Student: The target is a Cof family protein from Streptococcus: MAIKLIATDMDGTFLDKNSQFDAERLKNLLEMAAEKGIYFVVASGRAVQSLKSLFAEFKDQVIFLGENGSEVEYRGKTLYEELMPKELYLEILEKIKKSHFKNADTVHLSGKNAAYMLSSIDDEYRAFLEHYYPTIVEVENFESIEDEIFKLGANFAADQVFEASQWLTQEIEDVVSMTSGYECLDVMLDHVNKGTGLSHLCEVLGISASEVIAFGDNYNDEHMLHFAGTAVAPENAVPEIKELANLIIADHDTGSVMAYMEEIVCQSN

The starting binder is: ELLALIRYYAGLALFRIYNAENEEIRRKYRKMFYLFQDLKVIFRRLSPEKKEKYFDEYKNIFLELVEQFNAIR

Modelled complex:
Amino acid sequence: MAIKLIATDMDGTFLDKNSQFDAERLKNLLEMAAEKGIYFVVASGRAVQSLKSLFAEFKDQVIFLGENGSEVEYRGKTLYEELMPKELYLEILEKIKKSHFKNADTVHLSGKNAAYMLSSIDDEYRAFLEHYYPTIVEVENFESIEDEIFKLGANFAADQVFEASQWLTQEIEDVVSMTSGYECLDVMLDHVNKGTGLSHLCEVLGISASEVIAFGDNYNDEHMLHFAGTAVAPENAVPEIKELANLIIADHDTGSVMAYMEEIVCQSN
Amino acid sequence: ELLALIRYYAGLALFRIYNAENEEIRRKYRKMFYLFQDLKVIFRRLSPEKKEKYFDEYKNIFLELVEQFNAIR
């Protein structure tokens, strides 16, 4: 079966332990892939604006599947998007505001063109967001936003964030609310994932799942790996992902993912 | 109502993940969380005709997941 698309997760998969990649090797890989008609997709929970910054030198050679599959962009053109409706994120904000959880209006909306925060909130929250977003816009209220919104982030007291995650997930039908254990909680559409994003992309490109190879290491990669005809996991992947994978390669920090991609592209056609 | 029960268990699974006493228990609750979430999304997005036709099947799947969830040690 000929491979026509390579999709990869970033952290724990394509990126090394320092969140970096070998740009010269990637340049050569992408040139060879293009000659053989193979698309290259980066799939991430990060905003597309953040992925474009990380891959700035390759912006016309890489397909960006960001916001956990809610936005897919290629060469400046949106190929697929699934928006968090204004009514929904305003409802979530209202529920947080009326709750017993201490949030101090430290909320933001992740949009196509910027992350949006309230202008009334101090510079500490802006500094926090600058770790995740290249463009941040301060607004007087969220109702005035004219951008397309994909997810909501909210900070809670460290001793409340787990309960808040449970509460929002139970309270609002169309979302899931998750945290990594810090103060920050992400609220996302529950029906969008890297698999649905990749499936829509493949539909647009006329590519079947059997022509897709995907790389991933963690639970948010499960749907993408299940969709792809060939699923590859690095040794550092969680057990459930390794059970799903067709092939297990060396730990991500050894450069194993790019090395295997090079093998695939050199052997194609 | 079925959707509300599924959401209840999804949220409970998240809380159990965060408070799991070891990695083995945490992985078990994480698996359950994703199973409840997938079931929620699949059932909610069925047409009204298919929801009625397959309700008992989805309810039984849910009850099996609850049984697995309650068995985690």

Tutor: All structures and binding outcomes here are computed predictions, not measurements.

Student: Do L12E, F15Y and R44K reduce the binder's affinity for the target?

Tutor: No, predicted affinity increases. On helix 1, L12 only grazes the target, whereas E12 hydrogen-bonds to target Q166, and Y15 keeps the aromatic packing against target F162, E163 and Q166. On helix 2, K44 retains the salt bridges to target D174 and D190 but loses arginine's other contacts. The new hydrogen bond may help, though no change is tested alone. This variant becomes the parent sequence.

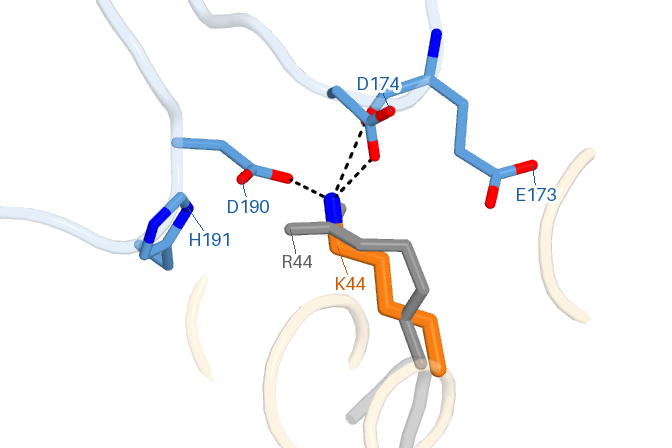
R44K beside target E173, D174 and D190, with the old side chain gray, the new one orange and target residues blue. The close-ups each come from a single predicted structure, whose polar contacts are dashed; the discussion ignores those that don't recur across predictions.

Student: Imagine a variant differing from the parent sequence only by R7M. How would its affinity compare?

Tutor: Its predicted affinity is far lower. R7, on helix 1, hydrogen-bonds to the backbone of target Q170 and forms a salt bridge with target E173. Methionine can do neither, which may be why the binder settles differently, with M7 against target E240.

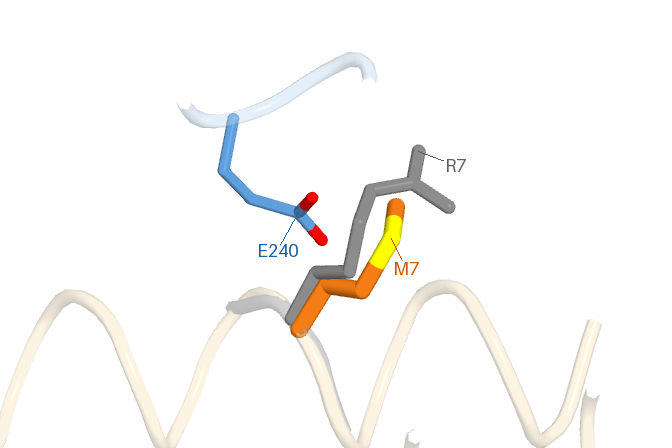
R7M near target E240, with the old binder overlaid on the variant's pose.

Student: Would R30D, K40R and V41Q leave the binder binding any differently?

Tutor: Yes, more weakly in the prediction. On helix 2, D30 still rests against target Y219, R40 adds a hydrogen bond to the backbone of target I172, and Q41 adds hydrogen bonds to target D190. Elsewhere, though, binder R7 loses its salt bridge and its packing against target Q170, and binder Q37 loosens from target V176. Those losses may outweigh the local gains.

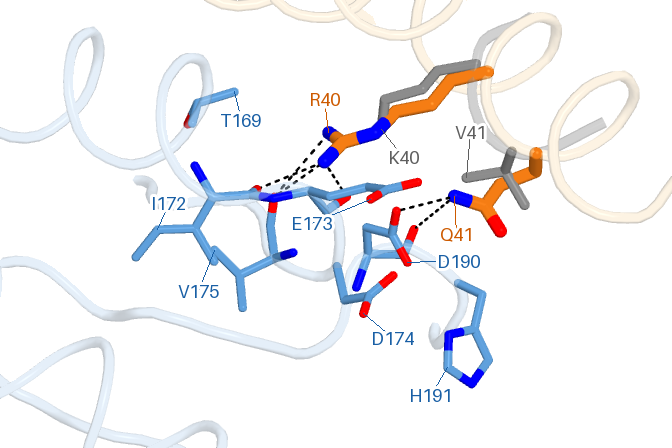
K40R and V41Q with target I172, E173, V175, D190 and H191.

Student: Does P48D give the target a stronger partner than the parent sequence?

Tutor: No, the modelled partner is about equivalent. Neither proline nor aspartate at this helix 3 position makes a lasting target contact, which fits the neutral result. The parent sequence keeps P48.

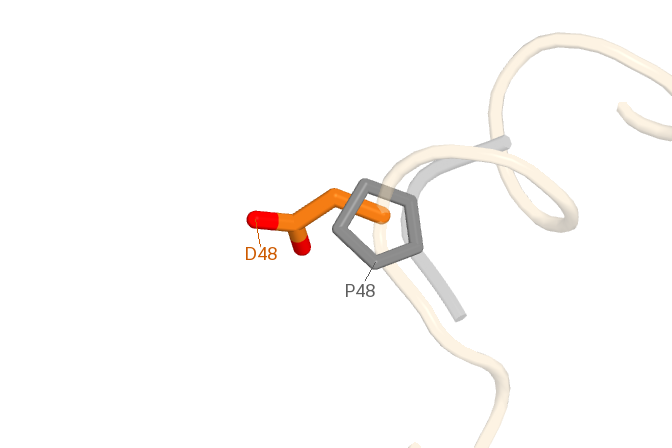
P48D, with no target residue near enough to draw.

Student: Does L3K reduce affinity?

Tutor: No, predicted affinity seems steady. L3, on helix 1, only brushes target E173. K3 forms a salt bridge with it, but binder R7 loses its own bridge to that glutamate. One charge pair apparently replaces another, and the change is not kept.

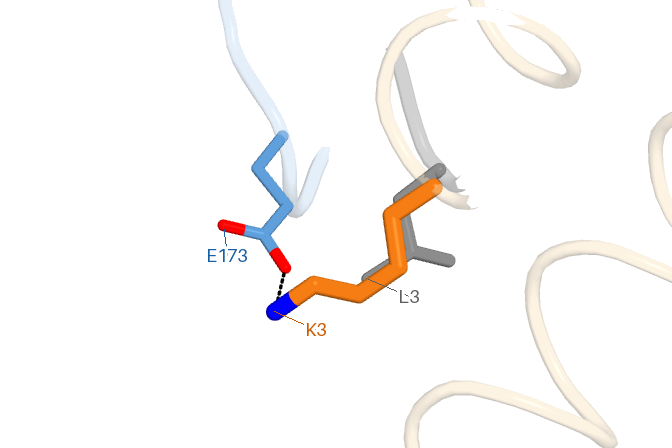
L3K beside target E173.

Student: Imagine the parent sequence with L3E, Y15R and R45Y. How would its affinity compare?

Tutor: It is predicted to be much lower. The binder adopts another pose, in which neither E3 nor R15 holds a target contact and binder position 45 moves from target H191 to Y182. Losing the aromatic ring that lay against target F162 is a plausible cause, but the three changes cannot be separated.

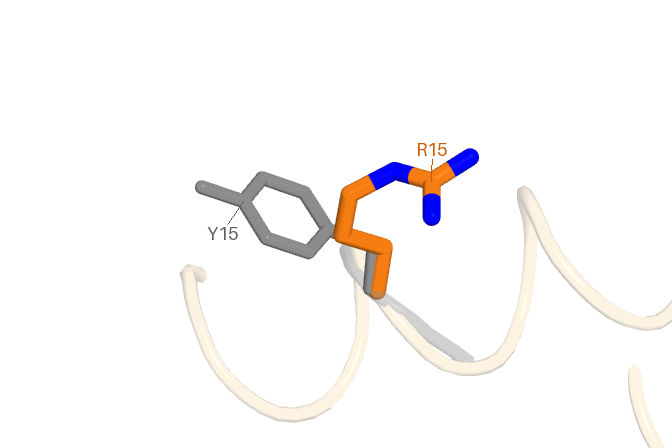
Y15R, with the old binder overlaid on the variant's pose and no target residue near enough to draw.

Student: Would L3F, Y18R and N19D make it bind any differently?

Tutor: Yes, predicted binding is far weaker, and no reliable pose emerges. In the parent sequence, L3 and N19 hardly reach the target, while their helix 1 companion Y18 packs against target F162, S165 and T179, hydrogen-bonding to S165 and the T179 backbone. Arginine probably cannot reproduce that combination of ring and hydroxyl, although the other changes may contribute.

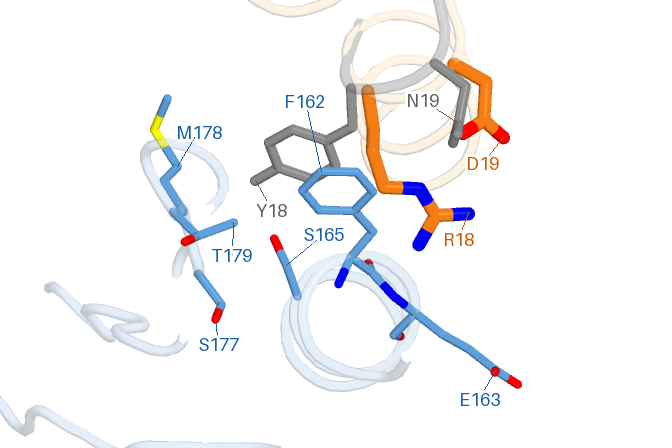
Y18R and N19D overlaid on the parent sequence's pose, near target F162, S165 and T179.

Student: Does Y58F give the target a stronger partner?

Tutor: Yes, a stronger one is predicted. The change removes a hydroxyl on helix 3, but neither residue makes a stable target contact, so the contacts do not explain the gain. Y58F joins the parent sequence.

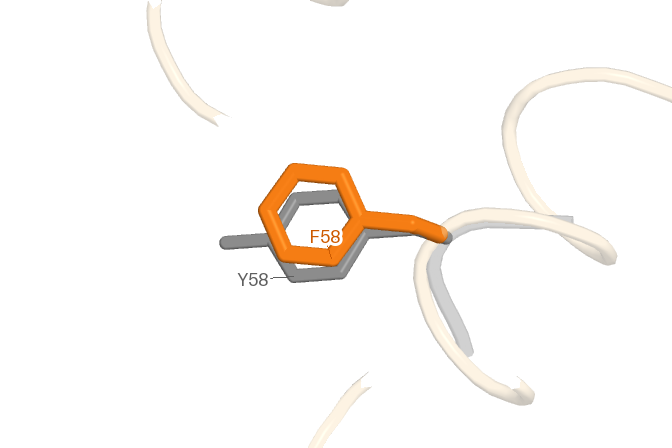
Y58F, with no target residue near enough to draw.

Student: Do R7M, Q37L and R45Q reduce affinity?

Tutor: Yes, computed affinity falls sharply. The binder sits differently: M7 lies against target E240, L37 meets target M178 and Y219, and Q45 skims target G181, where R45 had packed against target H191. R7M alone already caused a large predicted loss, so it could account for this one, and we learn little about the two helix 2 changes.

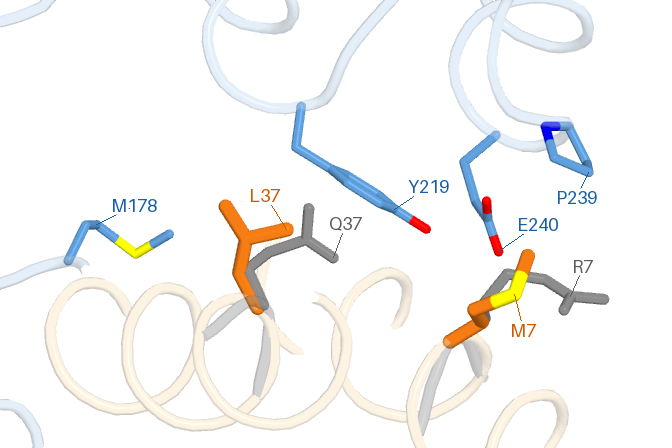
R7M and Q37L near target M178, Y219 and E240, with the old binder overlaid on the variant's pose.

Student: Suppose the only change is D38N. How would affinity compare?

Tutor: Modelled affinity is lower. D38, on helix 2, hydrogen-bonds to target H223. In the variant's altered pose, N38 instead bonds to the backbone of target S177 and T179. Asparagine is nearly the same size but uncharged, so the carboxylate may help hold the original arrangement.

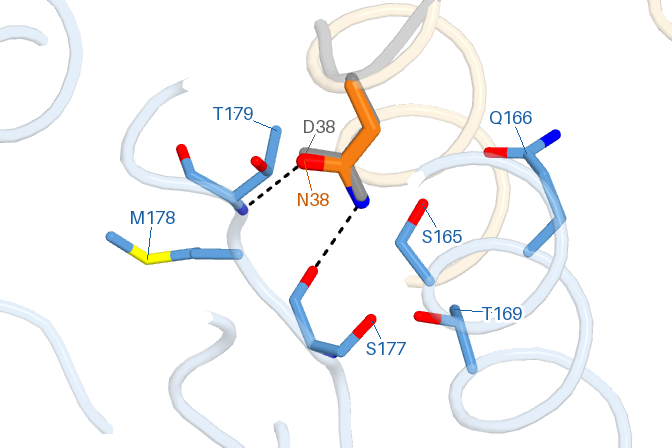
D38N near target S165, S177 and T179, with the old binder overlaid on the variant's pose.

Student: Would R7E leave it binding any differently?

Tutor: Yes, it is expected to bind far more weakly, with no dependable placement on the target. Glutamate cannot donate arginine's hydrogen bond to the backbone of target Q170, and it would bring a negative charge near target E173. Since neutral methionine also fares badly, losing arginine's interactions probably matters, beyond any repulsion.

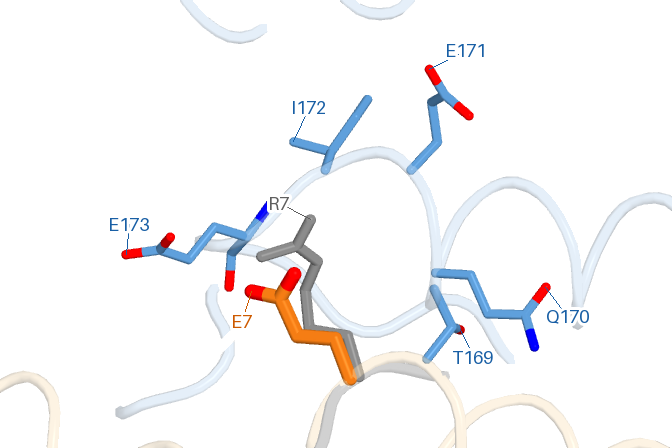
R7E overlaid on the parent sequence's pose, near target Q170 and E173.

Student: Do R7E, R30M and F33V together give the target a stronger partner?

Tutor: No, a far weaker one is predicted, and its pose is uncertain. In the parent sequence, R30 leans on target Y219 and F33 covers target V176 and M178. Valine would offer less surface there, but R7E alone is enough for a loss this large. The helix 2 changes evidently do not rescue it.

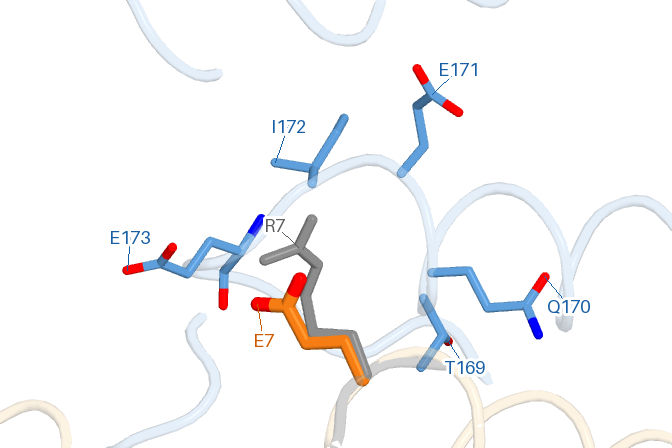
R7E in this combined variant, overlaid on the parent sequence's pose near target Q170 and E173.

Student: Do N19V, Q37L and K50E reduce affinity?

Tutor: No, computed affinity rises. Q37 only grazes the target, whereas L37 packs against target V176, a suitable nonpolar neighbour. V19, like the asparagine before it, just brushes target F162, and position 50 on helix 3 has no lasting contact either way. Binder K44 also gains packing against target E173, while binder R45 loses it with target H191. L37 offers the clearest explanation, though it is not isolated. All three changes enter the parent sequence.

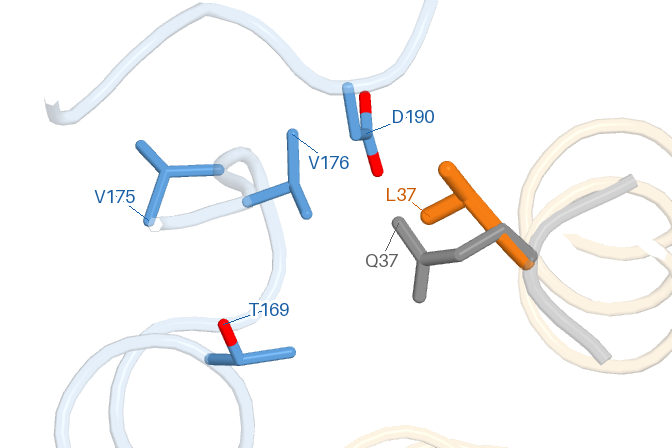
Q37L with target T169, V175, V176 and D190.

Student: Imagine a variant with E12D, F33H and Y34F. How would its affinity compare?

Tutor: It is lower in the prediction. The shorter D12 loses the hydrogen bond to target Q166, and the more polar H33 scarcely meets target V176 and M178, where phenylalanine packed. F34 still rests against target Y219, as tyrosine did. The first two changes look the likelier causes.

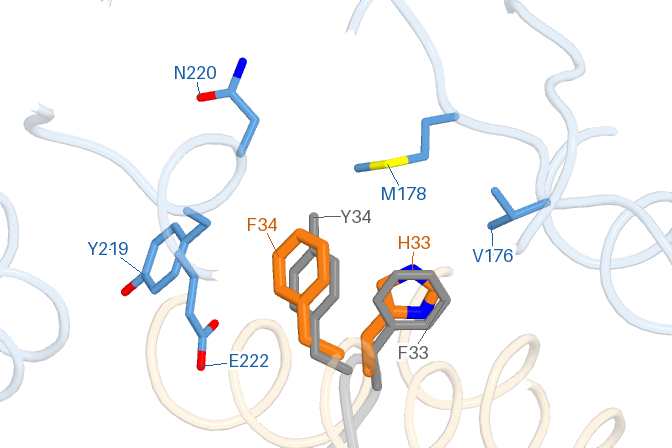
Y34F and F33H with target V176, M178 and Y219.

Student: Would E1F, E12D and K40T make it bind any differently?

Tutor: Yes, modelled binding is much weaker. At the binder's tip, F1 removes a negative charge near target E173 but makes no steady contact, and D12 loses the bond to target Q166. Threonine lacks the reach and charge with which K40 bonds to the backbone of target E173 and V175 and pairs with target D190. The pose shifts, and binder R7 loses its backbone hydrogen bond and packing too. K40T is a reasonable suspect, but it is not tested alone.

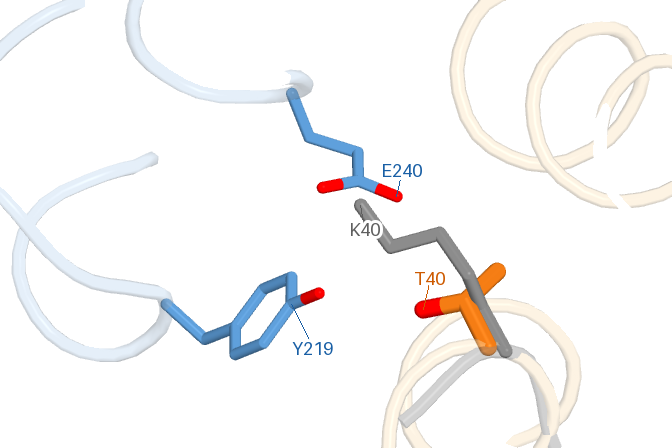
K40T near target Y219 and E240, with the old binder overlaid on the variant's pose.

Student: Do E12F, V19M and L37E give the target a stronger partner?

Tutor: No, the prediction is a much weaker one, without a trustworthy pose. F12 could not keep the hydrogen bond to target Q166, and E37 would put a charge against nonpolar target V176, near acidic target D190. Either could hurt, while binder V19 has little contact to lose. The parent sequence stays as it is.

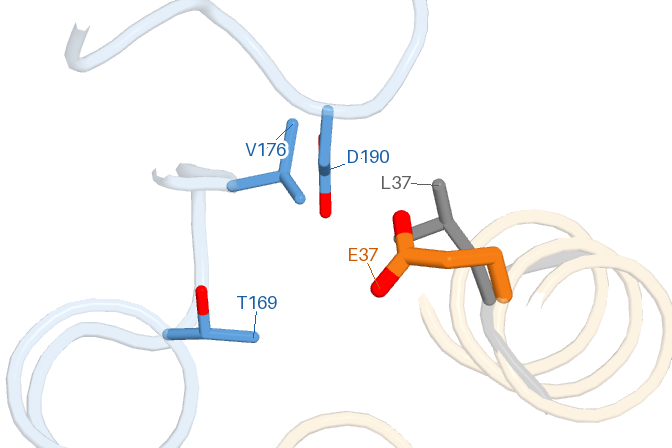
L37E overlaid on the parent sequence's pose, near target T169, V176 and D190.

Student: Which design comes out best overall?

Tutor: The one carrying L12E, F15Y, N19V, Q37L, R44K, K50E and Y58F, which is predicted to bind far better than the start, with a confidently modelled interface.

Its sequence is: ELLALIRYYAGEALYRIYVAENEEIRRKYRKMFYLFLDLKVIFKRLSPEEKEKYFDEFKNIFLELVEQFNAIR

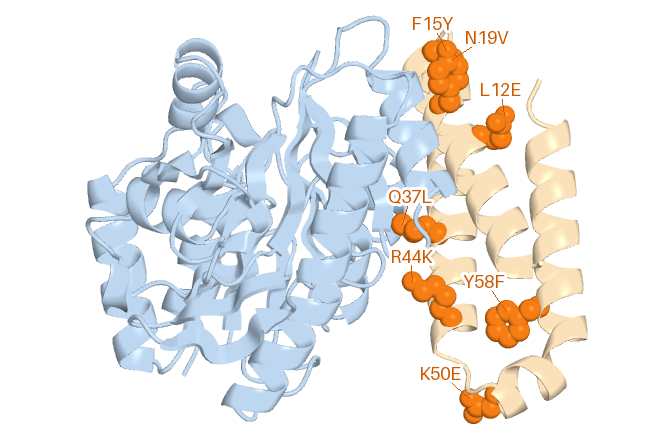
The whole final complex, with the target pale blue, the binder pale orange and side chains that differ from the start as orange spheres.

Student: What does this target want from a binder?

Tutor: The predictions favor long, positively charged side chains facing the target's acidic loops: binder R7 at target E173, binder K40 at target D190, and binder K44 at target D174 and D190. All three also hydrogen-bond to the target backbone. The evidence is firmest for R7, where both single replacements bring large predicted losses.

They also favor aromatic residues at binder positions 15 and 18 against the patch around target F162, and nonpolar ones, binder F33 and L37, over target V176, though this support comes from combined changes. Among polar contacts, binder D38 is preferred to asparagine opposite target H223, and binder E12 reaches target Q166 in a way aspartate does not. Binder F58 is favored for reasons the contacts do not reveal.

The predictions argue against removing the charge at binder position 7 or 38 and, less certainly, against shortening K40, replacing the rings at 15 and 18 with arginine, or making 33 polar or 37 acidic. An added salt bridge or hydrogen bond may bring no predicted gain when it comes at the expense of R7's existing contacts.